Mutations in an antibody Fv modelled against IscA

The target is the Fe-S cluster assembly iron-binding protein IscA from Pseudonocardiaceae: MLALTETAAEAISNILETNEMPEGSGLRIAATPNMAEEGLELSVAPNPAADDTVLEGGGAVIFLEPMAASALDDKVLDVERIPENESDGSGDEYRFAITPQSELQG

The starting Fv, numbered sequentially along each chain, is: VH: EVQLVQSGAEVKKPGESLKISCKGSGYSETSNSIGWVRQMPGKGLEWMGIINLLFRTKRYSPSFQGQVTISADKSITTAYLQWSSLKASDTAMYYCARMGLLGDGSGFDLWGQGTLVTVSS VL: DIVMTQTPLSSPVTLGQPASISCRSSQSLVSSFGKNYLSWLQQRPGQPPRLLIYEASNRFSGVPDRFSGSGAGTDFTLKISRVEAEDVGVYYCMQDYQRPYTFGGGTKVEIK

All structures and effects described here are predictions from a model, and none has been tested experimentally.

Carrying light serine 31 to lysine, the binder is predicted to interact far more weakly with the target than the starting sequence does. The serine, in CDR-L1, only grazes target Glu80 and Arg95. The mutant has no reliable pose, so the cause is uncertain, but a long, positive side chain may be crowded or repelled beside that arginine. Serine stays.

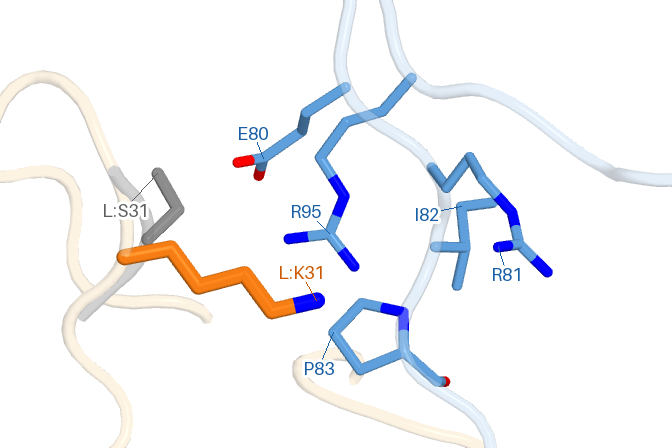
Light serine 31 to lysine, overlaid on the parent pose near target Glu80 and Arg95, with the old side chain gray, the new one orange and target residues blue. These views use one predicted model apiece and draw its polar contacts as dashes; the discussion ignores those that don't recur across predictions.

Should the binder carry heavy arginine 56 to serine, its predicted affinity holds steady. This CDR-H2 arginine rests against target Thr18 and hydrogen bonds to target Asn19, whereas serine makes no lasting contact. Those interactions apparently add little, and the parent sequence is kept.

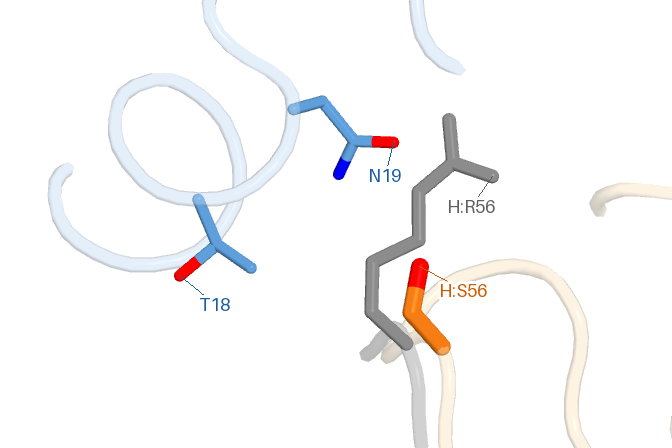
Heavy arginine 56 to serine, beside target Thr18 and Asn19.

With heavy phenylalanine 55 to glutamine introduced, the computed affinity rises. The CDR-H2 ring lies among target Ile15, Glu93, Tyr94 and Phe96. Glutamine still meets target Ile15 and Tyr94 and adds a hydrogen bond to the latter's backbone. Satisfying that polar group seems to outweigh the lost ring contacts and the loss of backbone bonds from heavy Leu101 and Gly103 to target Phe96. This mutant becomes the parent sequence.

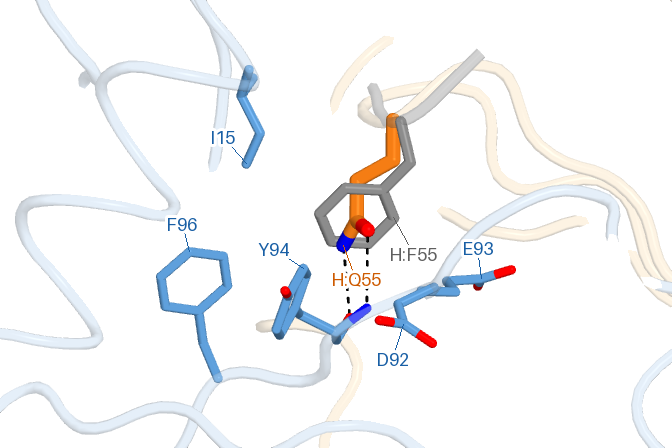
Heavy phenylalanine 55 to glutamine, among target Ile15, Glu93, Tyr94 and Phe96.

Carrying heavy glutamate 29 to phenylalanine, arginine 56 to serine and methionine 99 to glutamate, the binder roughly matches the parent sequence in predicted affinity. Heavy positions 29, in CDR-H1, and 99, in CDR-H3, have no stable target contact before or after, and heavy Ser56 merely brushes target Thr18. Target Glu93 trades hydrogen bonds from heavy Asn52 and Thr57 for a salt bridge with heavy Arg59, perhaps an even exchange. The mutant is set aside.

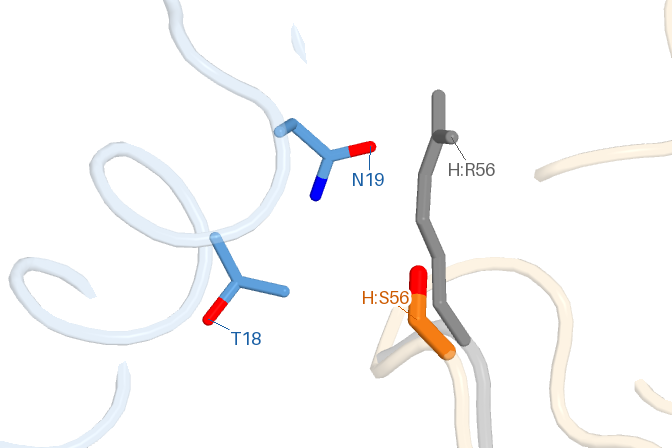
Heavy arginine 56 to serine within the triple mutant, with target Thr18 and Asn19.

Should the binder carry heavy leucine 54 to tryptophan, glutamine 55 to aspartate and arginine 56 to glutamine, its predicted affinity falls sharply. In the parent sequence, heavy Leu54 nestles against target Ile15, Leu27, Leu42 and Ser43, and its two neighbours hydrogen bond to target Tyr94 and Asn19. The mutant cannot be placed with confidence and is dropped. A bulky indole or a carboxylate could each disturb this largely apolar patch, but their effects cannot be separated.

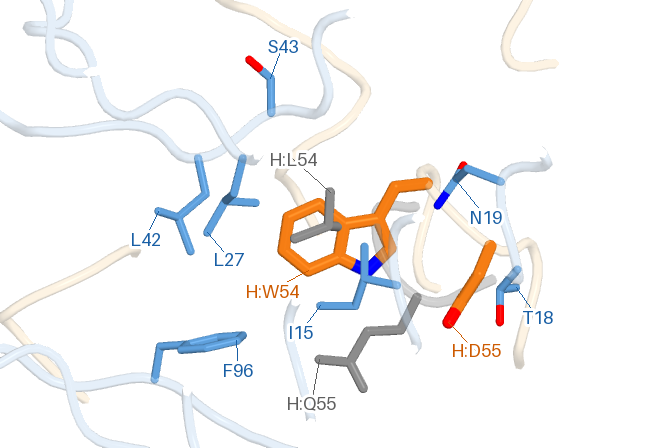
Heavy leucine 54 to tryptophan and glutamine 55 to aspartate, overlaid on the parent pose near target Ile15, Leu27 and Leu42.

With heavy methionine 99 to glutamate introduced alone, the modelled affinity is essentially unchanged. Neither side chain engages the target. Nearby gains and losses appear to cancel: heavy Leu102 gains a backbone bond to target Leu40, for instance, while light Arg99 loses its salt bridge to target Glu84. Methionine is retained.

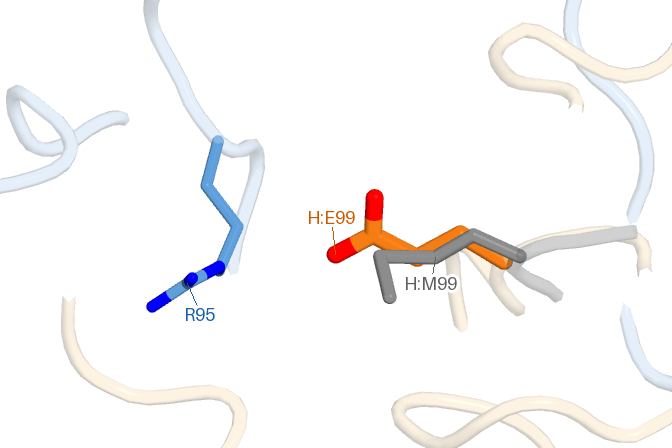
Heavy methionine 99 to glutamate, with target Arg95.

Carrying heavy threonine 30 to serine, arginine 59 to lysine and leucine 101 to tryptophan, the binder is expected to bind about as well as the parent sequence. Serine, like threonine, only skims target Leu42. Lysine preserves the CDR-H2 arginine's bonds to target Glu84, Ser90 and Gly91 and adds a salt bridge to target Asp88. In CDR-H3, tryptophan touches target Leu40, Leu42 and Ile98, where leucine touches target Gly39 and Leu40. The added contacts bring no evident benefit, and none of these mutations is kept.

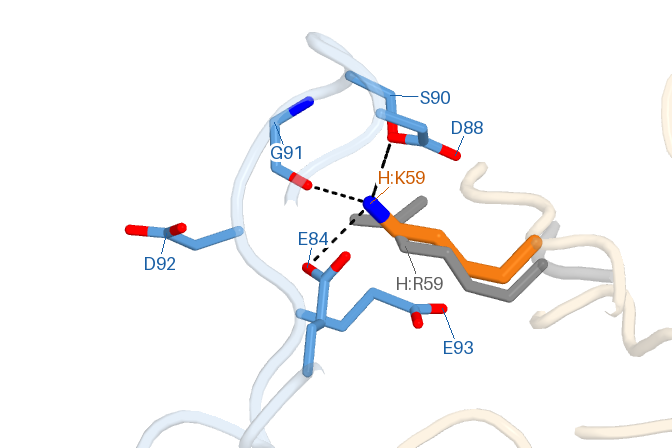
Heavy arginine 59 to lysine, near target Glu84, Asp88, Ser90 and Gly91.

Should the binder carry heavy glutamine 55 to tyrosine, its computed affinity falls. Tyrosine keeps the packing against target Ile15 and Tyr94 but loses the hydrogen bond to the latter's backbone. Both aromatic residues thus trail glutamine, which suggests that the amide's bond is worth more here than a ring's surface. Glutamine stays.

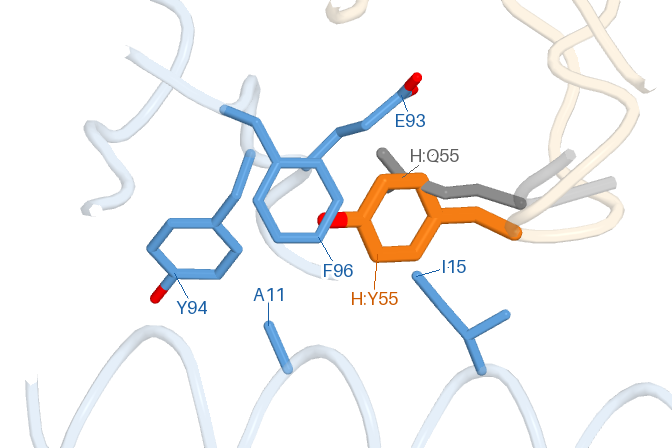
Heavy glutamine 55 to tyrosine, among target Ile15, Tyr94 and Phe96.

With heavy glutamate 29 to phenylalanine, arginine 56 to serine and glycine 105 to threonine introduced, the predicted affinity rises. Heavy Ser56 keeps a hydrogen bond to target Asn19 without the arginine's packing, while heavy positions 29 and 105, the latter in CDR-H3, make no persistent contact in either form. The pose shifts, however: heavy Val2 now meets target Ala36 and Glu37, and heavy Gly26 pairs with the backbone of that glutamate, although light Tyr97 loses its bond to target Arg95. An indirect effect on loop shape is plausible, but no single mutation can be credited. All three enter the parent sequence.

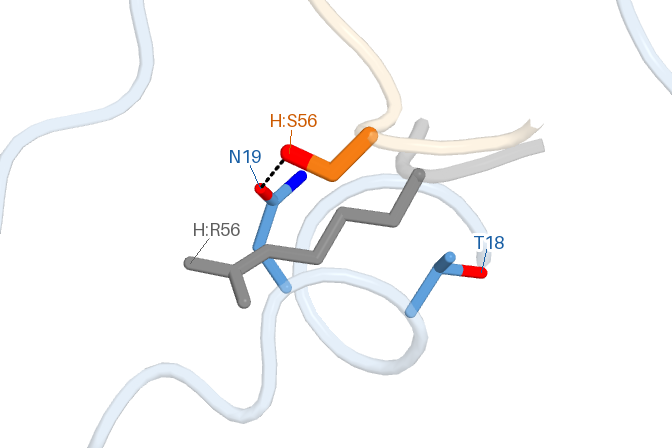
Heavy arginine 56 to serine in this combination, beside target Thr18 and Asn19.

Carrying heavy serine 56 to isoleucine, the binder forms a weaker modelled interaction than the parent sequence. Isoleucine lies against target Thr18 and Asn19 but cannot supply serine's hydrogen bond, and the contacts of heavy Val2 and Gly26 with target Glu37 disappear. Since both arginine and serine are tolerated, this site may prefer a polar side chain to a branched, apolar one. Serine is retained.

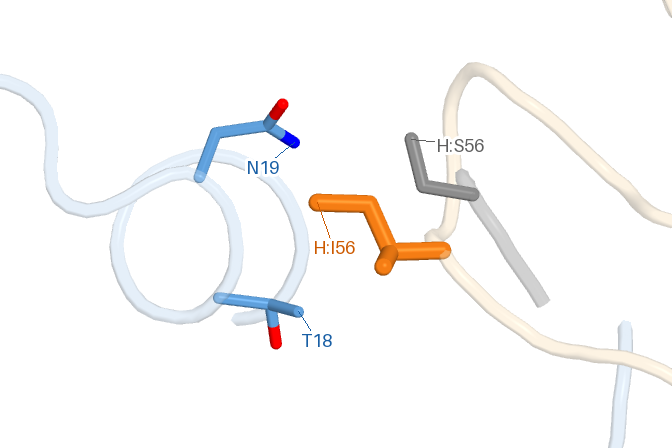
Heavy serine 56 to isoleucine, beside target Thr18 and Asn19.

Should the binder carry heavy serine 28 to glycine, threonine 57 to asparagine and arginine 98 to alanine, its expected affinity drops. In CDR-H1, glycine still bonds to target Glu41, through its backbone, but lacks serine's packing. In CDR-H2, asparagine keeps the bond to target Glu93 and adds one to target Gly91. In CDR-H3, alanine removes a salt bridge to target Glu37, which heavy Val2 and Gly26 also release. Loosening that target loop is a likely cost, though no mutation is tested alone, and the set is discarded.

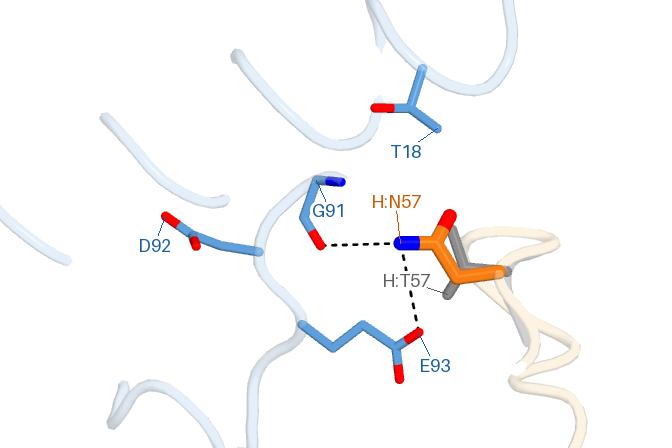
Heavy threonine 57 to asparagine, near target Gly91, Asp92 and Glu93.

With heavy serine 31 to glutamate introduced, the predicted affinity falls steeply. This CDR-H1 serine hydrogen bonds to the backbone of target Leu42. Glutamate loses that bond and only grazes target Asn19, Leu42, Ser43 and Val44, while heavy Gly26 and Tyr27 let go of target Glu37. A longer, charged group probably cannot sit so close to the target strand, and serine stays.

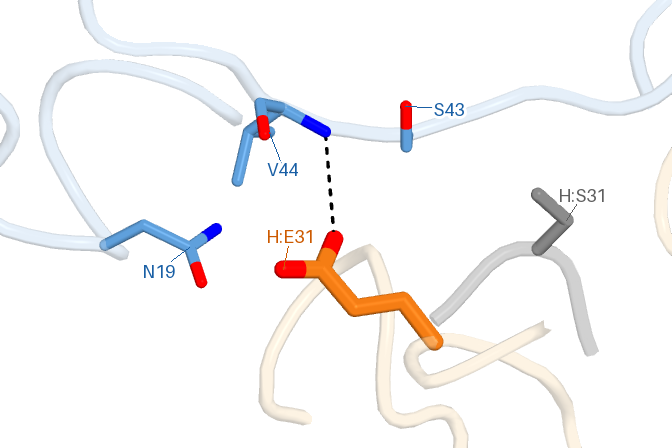
Heavy serine 31 to glutamate, with the parent laid onto the new pose, near target Asn19, Ser43 and Val44.

Carrying heavy leucine 54 to arginine, the binder is computed to bind far more weakly than the parent sequence. Leucine sits among target Ile15, Leu27, Leu42, Ser43 and Phe96, and the mutant yields no trustworthy pose. The likely reason is the cost of burying a long, charged side chain in hydrophobic surroundings. Leucine is kept.

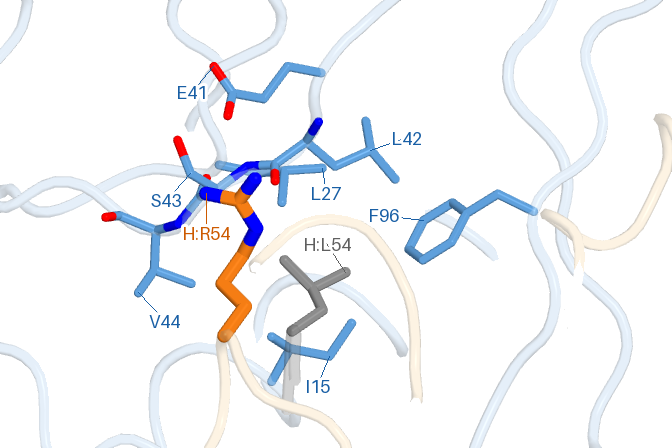
Heavy leucine 54 to arginine, overlaid on the parent pose among target Ile15, Leu27, Leu42 and Phe96.

Should the binder carry heavy glycine 100 to proline, its predicted affinity rises. Neither residue at this CDR-H3 position holds a target contact. Elsewhere, heavy Asn52 and Thr57 gain interactions with target Glu93, and heavy Ser56 loses its bond to target Asn19. These changes do not clearly explain the gain; proline may stiffen the loop in a suitable shape. This mutant becomes the parent sequence.

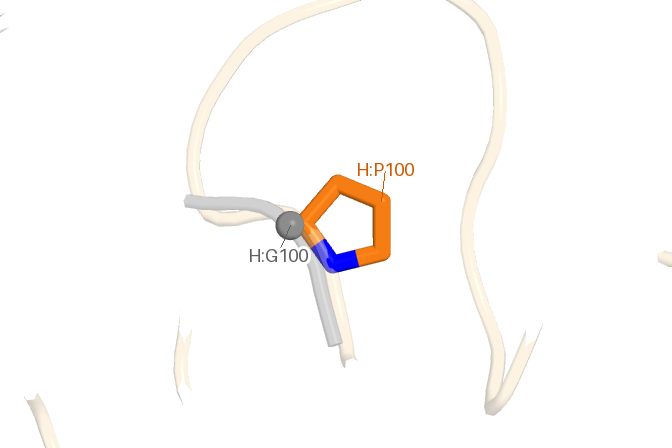
Heavy glycine 100 to proline, with no target residue close enough to draw.

With heavy arginine 59 to threonine introduced, the modelled affinity holds steady. Arginine forms salt bridges with target Glu84 and Glu93 and bonds to the backbone of target Gly91, whereas threonine scarcely reaches the target. New hydrogen bonds from heavy Lys58 to target Ser90 and from light Arg99 to target Ile82 may compensate. The parent sequence keeps its arginine.

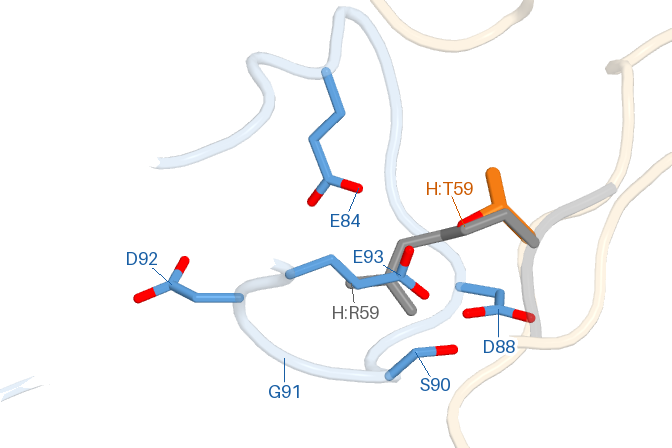
Heavy arginine 59 to threonine, near target Glu84, Asp88 and Glu93.

Carrying heavy glycine 26 to valine, the binder has a lower predicted affinity than the parent sequence. The CDR-H1 glycine pairs backbone to backbone with target Ala36 and Glu37. Valine loses this pairing, and heavy Val2, Tyr27 and Ser28 lose packing as well. Glycine probably permits a conformation or a close approach that a branched residue cannot, and it stays.

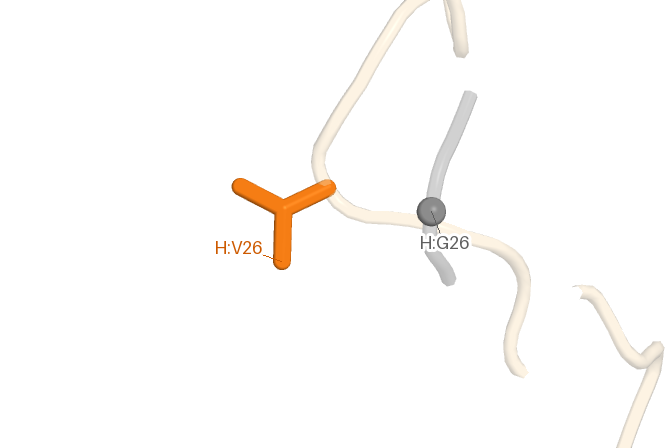
Heavy glycine 26 to valine, with the parent laid onto the new pose and no target residue close enough to draw.

The best design overall carries heavy glutamate 29 to phenylalanine, phenylalanine 55 to glutamine, arginine 56 to serine, glycine 100 to proline and glycine 105 to threonine. Its interface is confidently modelled, and it is predicted to bind far better than the start.

Its sequence is: VH: EVQLVQSGAEVKKPGESLKISCKGSGYSFTSNSIGWVRQMPGKGLEWMGIINLLQSTKRYSPSFQGQVTISADKSITTAYLQWSSLKASDTAMYYCARMPLLGDTSGFDLWGQGTLVTVSS VL: DIVMTQTPLSSPVTLGQPASISCRSSQSLVSSFGKNYLSWLQQRPGQPPRLLIYEASNRFSGVPDRFSGSGAGTDFTLKISRVEAEDVGVYYCMQDYQRPYTFGGGTKVEIK

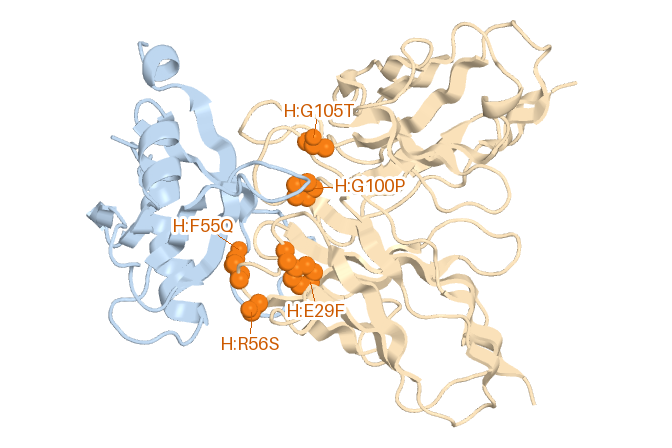
The whole final complex, with the target pale blue, the binder pale orange and side chains that differ from the start as orange spheres.

Against this target, the predictions favor a medium-sized hydrophobic residue at heavy 54, facing target Leu27, Leu42 and Phe96, and an amide at heavy 55 that reaches the backbone of target Tyr94. They favor small residues in CDR-H1, with glycine at heavy 26 and serine at heavy 31 bonding to target backbone, along with a polar residue at heavy 56 and proline at heavy 100. Heavy Arg98, paired with target Glu37, looks worth keeping, while heavy Arg59 is replaceable despite its salt bridges. Heavy Leu102 and light Phe33 add packing, and light Arg99 pairs with target Glu84 and Glu93, though none of these is varied. The changes to avoid are long, charged side chains at heavy 54, heavy 31 or light 31, aromatic rings at heavy 55, and branched apolar residues at heavy 26 or 56.